Scientist: The target is the DNA repair protein SWI5 homolog from Baetidae: MSDSGRRLEELRSEEARLEAEERALRALVAEQTDERTNAILKKQHIDALHEYNEVKDAAQVVLGVLANHEQLTIKQMHLKYQLPTKGD

The starting nanobody is: EVQLVESGGGLVQAGDSLRLSCTASGRTSSIRPTAWFRQAPGKEREFVSVIHPKYSITDYADSVRGRFSISADSAKNTVYLQMNSLKPEDTAVYYCAVPGPGAYYDALGPYAYDHWGQGTQVTVSS

This is the structural model for those sequences.
Amino acid sequence: MSDSGRRLEELRSEEARLEAEERALRALVAEQTDERTNAILKKQHIDALHEYNEVKDAAQVVLGVLANHEQLTIKQMHLKYQLPTKGD
Amino acid sequence: EVQLVESGGGLVQAGDSLRLSCTASGRTSSIRPTAWFRQAPGKEREFVSVIHPKYSITDYADSVRGRFSISADSAKNTVYLQMNSLKPEDTAVYYCAVPGPGAYYDALGPYAYDHWGQGTQVTVSS
Repeated sequence: MSDSGRRLEELRSEEARLEAEERALRALVAEQTDERTNAILKKQHIDALHEYNEVKDAAQVVLGVLANHEQLTIKQMHLKYQLPTKGD
Repeated sequence: EVQLVESGGGLVQAGDSLRLSCTASGRTSSIRPTAWFRQAPGKEREFVSVIHPKYSITDYADSVRGRFSISADSAKNTVYLQMNSLKPEDTAVYYCAVPGPGAYYDALGPYAYDHWGQGTQVTVSS
């Protein structure tokens, strides 16, 4: 497995972990009625969302690098690495 | 709203070096990749280099690989493009860019980017 391919797998694994964390925090924020606790949870949720977006951005850069290096379209790369698509 | 300002362009001789800077200001809530593109007269913008500073991920167009080096100083919200062994073919307006919000994009293509600087002219004479 190439260094860039290994890097992509690592970033995608971290992305999945952060997505689950963001989802869990979002649910806790929706259920909490105590004002102080709710403010703490909202901060944690915002931080998790920022980290999730940063990892996703990094994964997209690596994906672009791999597509260019392997001379494949982004769609072909999504199929090869079993990545989510947005209708491309 | 993020604002990008390029600086460091100028007129140089073939074989010279030049360092461009791209400084981000305004409201930024997360670290985003920063790319350099260039546009020569009568041509489309073309990818030059990209960096994601947090993860130390970089890439370069084949035409500049080995001659250009991209780096970042996150404390100053600044990305640098060190351009060595400049050729007349490198003459262009150089733009830095940051991608817009979105999940999936071609990070080496210009359409992934919706925040652009005003550009800085680099001219390399023979």

All structures and binding changes here are computed, and none is confirmed by measurement.

Numbering sequentially along each chain, the first nanobody mutant has I to V at position 31 in CDR1 and H to N at position 52 in CDR2. What happens?

Colleague: The starting design has no reliable placement on the target, so the original contacts are unknown. Predicted binding is essentially unchanged. The mutant cannot be placed reliably either, and the start remains our baseline.

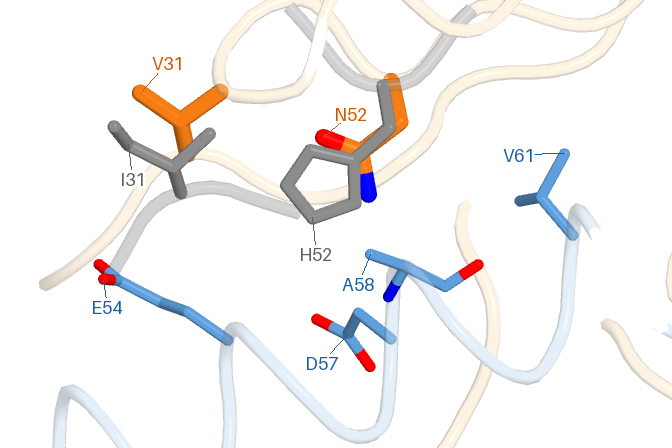
I to V at position 31 and H to N at position 52, with old side chains gray, new ones orange, and target E54, D57, A58 and V61 blue. In every panel, a dashed line is a polar contact in that particular model; the discussion ignores those that don't recur across predictions.

Scientist: What about S to I at position 29, in CDR1?

Colleague: The serine's contacts are likewise unknown. This mutant is a poorer predicted binder, and its position is too uncertain to suggest why.

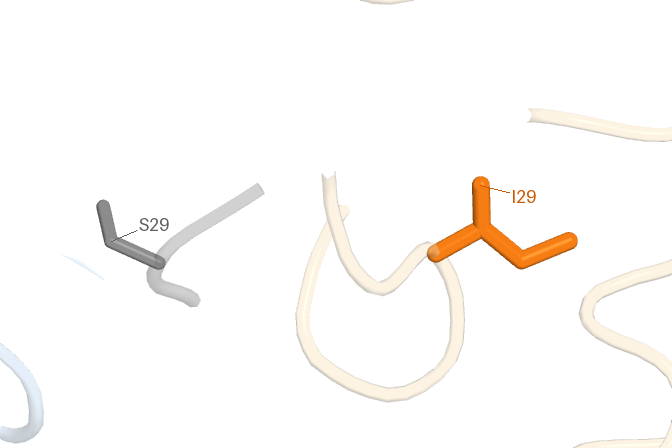
S to I at position 29, with the old binder laid onto the new pose and no target residue close enough to draw.

Scientist: And T to L at position 58, in CDR2?

Colleague: The threonine has no assignable partners. Predicted binding is improved, and this becomes the baseline. The nanobody now takes a defined position, yet L58 makes no consistent contact with the target. Its effect may be indirect, perhaps through the shape of CDR2.

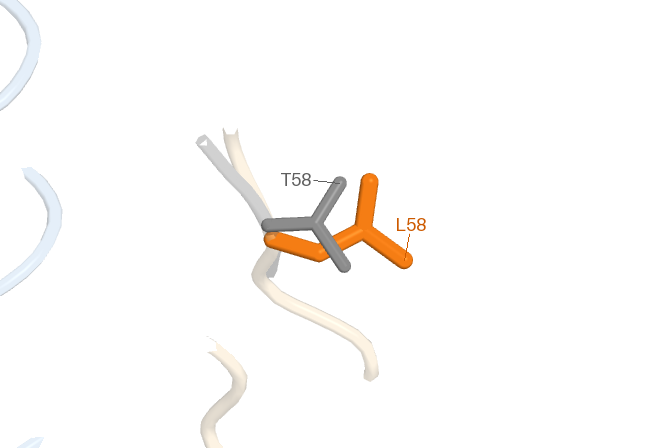
T to L at position 58, with no target residue close enough to draw.

Scientist: On that baseline, what does L to R at position 108 do?

Colleague: This CDR3 leucine rests against target G64, V65 and N68. The substitution is computed to be unfavorable, and the placement becomes uncertain again. A charged side chain may suit that partly nonpolar helical patch less well in this background.

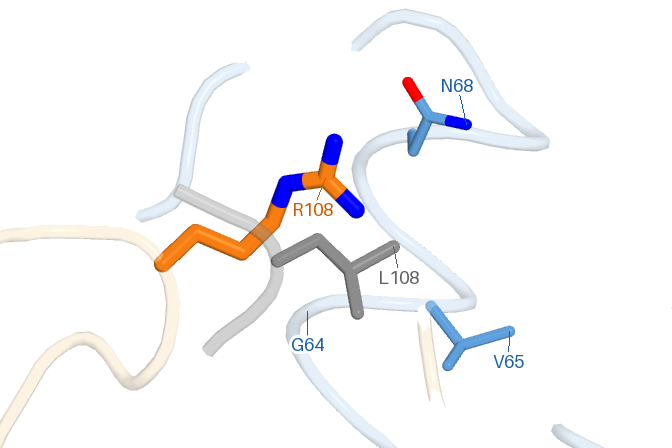
L to R at position 108, beside target G64, V65 and N68.

Scientist: How does I to M at position 57 fare?

Colleague: The CDR2 isoleucine sits against target R7, A58, V61 and V62. Predicted binding is greatly reduced, with no dependable pose. This largely hydrophobic patch may prefer a compact, branched side chain to a long, flexible one.

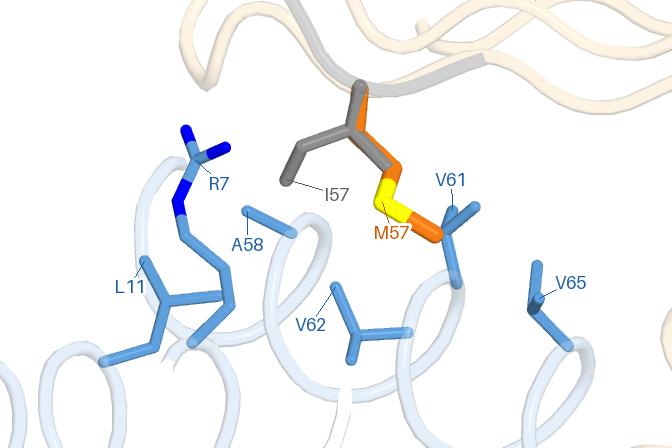
I to M at position 57, laid onto the earlier pose near target R7, A58, V61 and V62.

Scientist: Suppose we pair I to Y at position 31 with H to N at position 52?

Colleague: Binder I31 touches target E54 and hydrogen-bonds to it through its own backbone. Binder H52 bonds to the backbone of that glutamate and contacts target D57 and A58. The pair reduces predicted binding and leaves the pose unresolved. Tyrosine's bulk or the loss of the histidine ring could be responsible, but their effects cannot be separated.

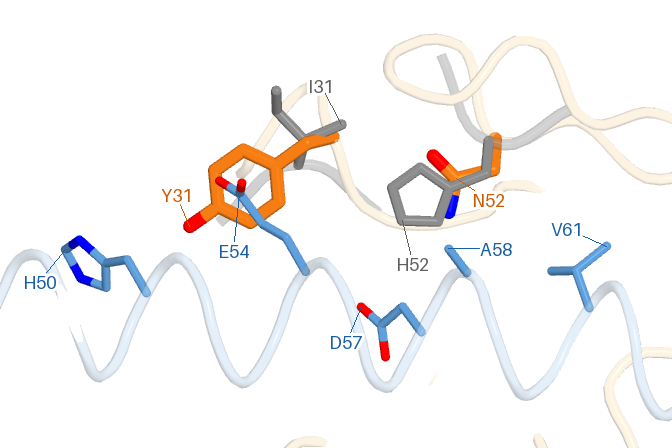
I to Y at position 31 and H to N at position 52, near target H50, E54, D57 and A58.

Scientist: What about I to V at position 57 together with L to R at position 108?

Colleague: The isoleucine contacts target R7, A58, V61 and V62, and the leucine contacts target G64, V65 and N68. This is a much better predicted binder, and both substitutions join the baseline.

V57 keeps the isoleucine's partners, while R108 touches and hydrogen-bonds to target N68. Binder D62, in the framework, also bonds to N68, and binder S30 and Y104 reach target H50 and D57, respectively. Since the arginine alone is computed to be unfavorable, valine makes the difference in its presence, perhaps because a smaller branched residue lets the nanobody settle differently. Whether valine helps without arginine is unknown.

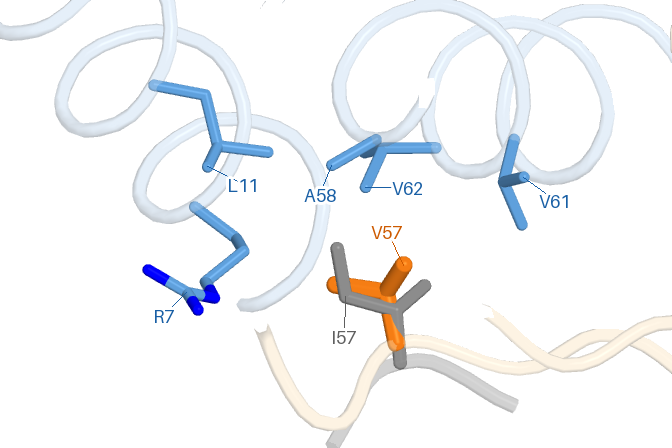
I to V at position 57, among target R7, L11, A58, V61 and V62.

Scientist: What comes of A to T at position 107?

Colleague: The CDR3 alanine touches target V61. The change is computed to be favorable and is carried forward. T107 contacts both Q60 and V61 on the target. Nearby, binder A103 meets target K56, and binder Y104 trades target D57 and V61 for contact with P84 and a hydrogen bond to E15. Binder Y105 loses target I74. The slightly larger threonine probably covers more of the helix and shifts the loop.

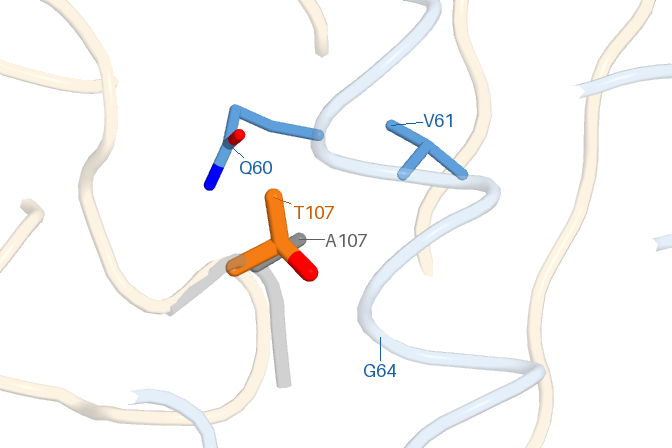
A to T at position 107, beside target Q60, V61 and G64.

Scientist: And Y to D at position 111, further along CDR3?

Colleague: The tyrosine has no lasting contact with the target. Predicted binding is about the same, so the baseline stays. Aspartate finds no steady partner either, which may explain why such different chemistry is tolerated.

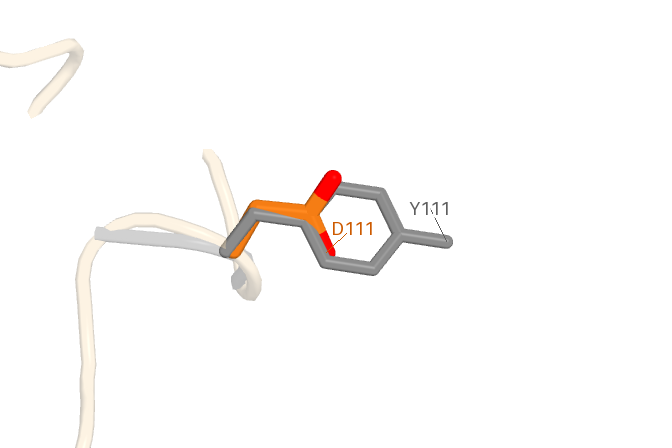
Y to D at position 111, with no target residue near enough to show.

Scientist: What does P to M at position 33 do?

Colleague: This CDR1 proline lies against target D57 and V61. Predicted binding is sharply reduced. Methionine keeps those partners, and binder H52 and Y104 gain contacts with target E54 and H78, respectively. However, binder I31 loses target E54, and binder R32 loses its salt bridge to target D57. Proline's rigid ring may hold its neighbors in position.

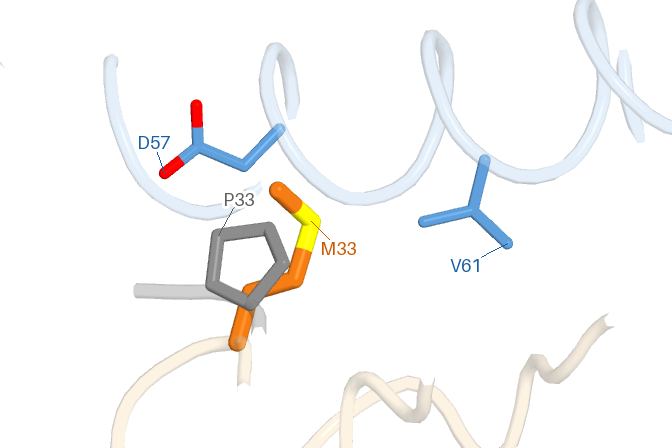
P to M at position 33, beside target D57 and V61.

Scientist: Next door, what about R to L at position 32?

Colleague: The arginine forms that salt bridge with target D57. The mutant is a much poorer predicted binder. Leucine only grazes the aspartate and cannot pair with its charge. In CDR3, A103 loses target K56, and Y104 loses target E15 and P84, suggesting that the bridge also helps position the wider interface.

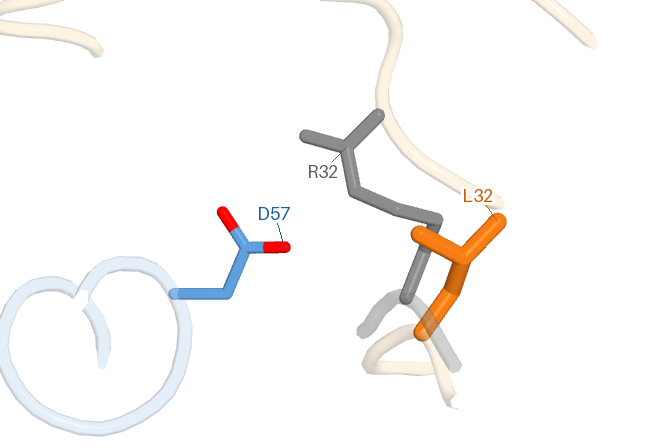
R to L at position 32, beside target D57.

Scientist: How about Y to V at position 104?

Colleague: The tyrosine hydrogen-bonds to target E15 and lies against K56, L83 and P84. Predicted binding is reduced. Valine contacts target D57 instead, while binder Y105 gives up D57 for target I74 and H78, and binder A103 loses target K56. Valine probably lacks the reach, as well as the hydroxyl, to fill the tyrosine's site.

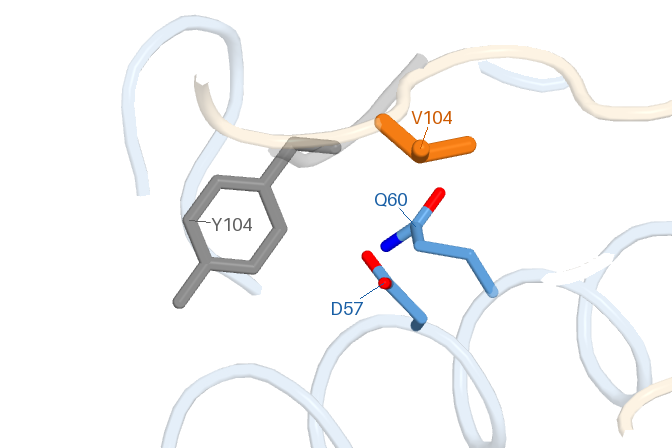
Y to V at position 104, with the old binder laid onto the new pose near target D57 and Q60.

Scientist: What happens with G to L at position 100?

Colleague: This CDR3 glycine has no regular target partner. The substitution is computed to be strongly unfavorable. Leucine merely brushes target D57. The backbone of binder G102 gains a hydrogen bond to target K56, but binder A103 loses that lysine, and binder Y104 loses target E15 and P84. Glycine may allow a loop shape that leucine cannot adopt.

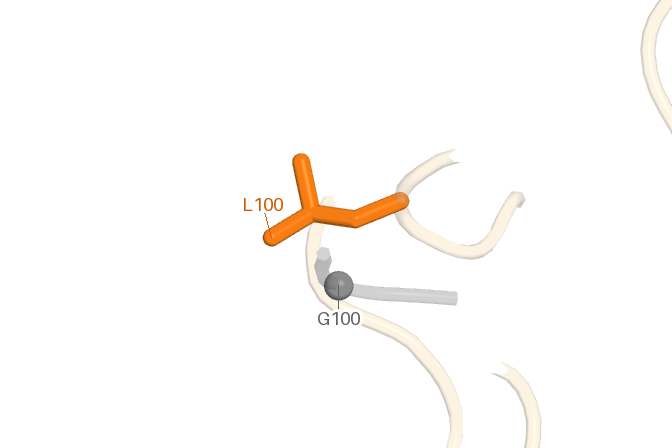
G to L at position 100, with no target residue close enough to draw.

Scientist: And Y to N at position 104?

Colleague: Again, the tyrosine spans target E15, K56, L83 and P84. Predicted binding is greatly reduced. Asparagine touches target H78 and K86, hydrogen-bonds to the backbone of target T85, and bonds through its own backbone to target Q60. Binder A103 loses target K56. As with valine, the replacement contacts apparently cannot make up for the long aromatic side chain.

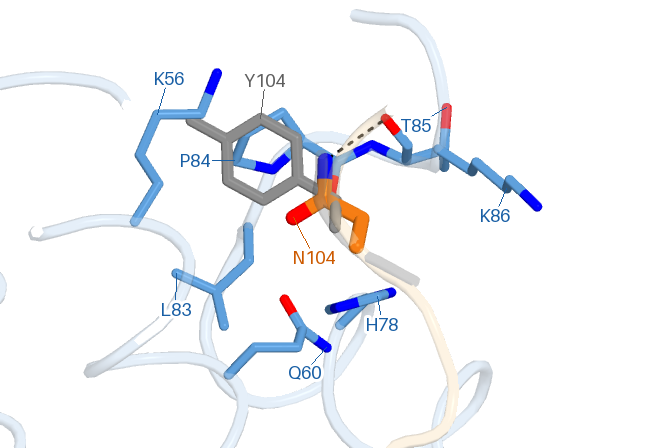
Y to N at position 104, among target K56, Q60, H78, L83, P84, T85 and K86.

Scientist: Back in CDR1, what does S to R at position 30 do?

Colleague: The serine touches target H50 and E54. Predicted binding is effectively unchanged, so serine stays. Arginine keeps both partners and adds target N53, while binder A103 loses target K56. The site seems to have room for a larger residue without rewarding it.

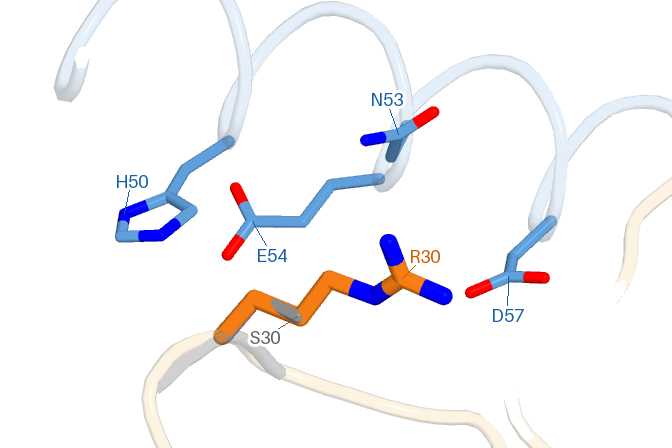
S to R at position 30, near target H50, N53, E54 and D57.

Scientist: What if R to L at position 32 is combined with Y to V at position 104?

Colleague: The arginine pairs with target D57, and the tyrosine contacts target E15, K56, L83 and P84. This is a far poorer predicted binder. L32 scarcely reaches target D57, while V104 rests against it. Binder P33 loses target V61, binder A103 loses target K56, and binder Y105 loses its hydrogen bond to target D57. Each substitution is computed to be unfavorable alone, and together they probably leave that aspartate short of polar partners.

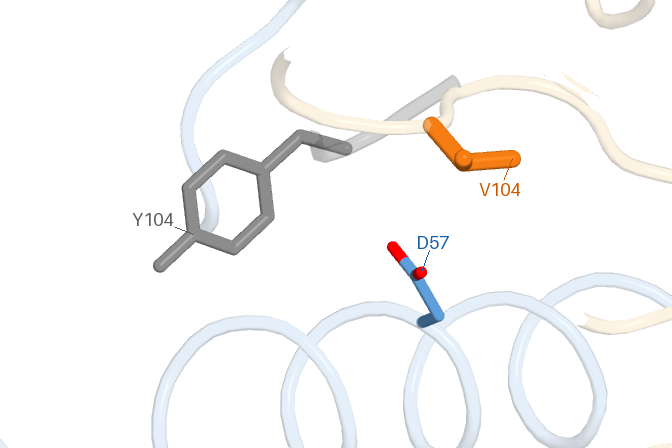
Y to V at position 104 in the double mutant, with the old binder laid onto the new pose beside target D57.

Scientist: Which design comes out best overall?

Colleague: It carries I to V at position 57, T to L at position 58, A to T at position 107 and L to R at position 108. It is a far better predicted binder than the start, with a confidently modelled interface.

Its sequence is: EVQLVESGGGLVQAGDSLRLSCTASGRTSSIRPTAWFRQAPGKEREFVSVIHPKYSVLDYADSVRGRFSISADSAKNTVYLQMNSLKPEDTAVYYCAVPGPGAYYDTRGPYAYDHWGQGTQVTVSS

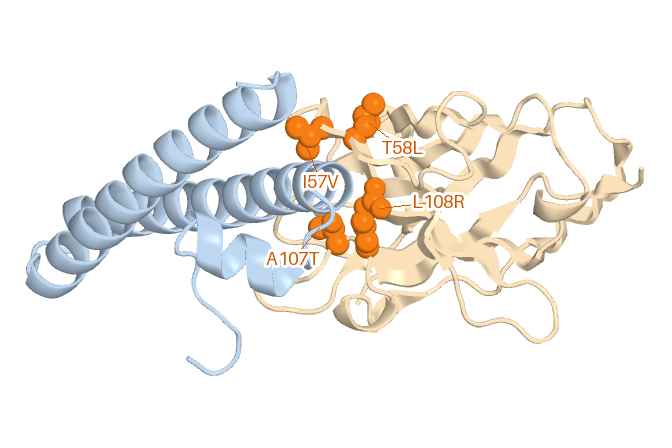
The whole final complex, with the target pale blue, the binder pale orange and side chains that differ from the start as orange spheres.

Scientist: So what does this target want from a binder?

Colleague: The predictions favor covering the target's helical face from H50 to N68 with matching chemistry. Its acidic part takes positive charges and hydrogen bonds: target D57 pairs with binder R32 and Y105, and target E54 with binder K54, H52 and the backbone of I31. The hydrophobic patch at target A58, V61 and V62 suits a compact, branched residue at binder position 57, with threonine at 107 also covering V61. Arginine at binder position 108 bonds to target N68, but is favored only alongside V57. Binder position 104 favors tyrosine, reaching target E15 and the loop at L83 and P84.

The predictions also favor binder P33, L58 and G100, probably for loop shape, while positions 30 and 111 tolerate the substitutions tried. In the binder, they argue against methionine at 33 or 57, leucine at 32 or 100, and shorter side chains at 104, even when these make new contacts.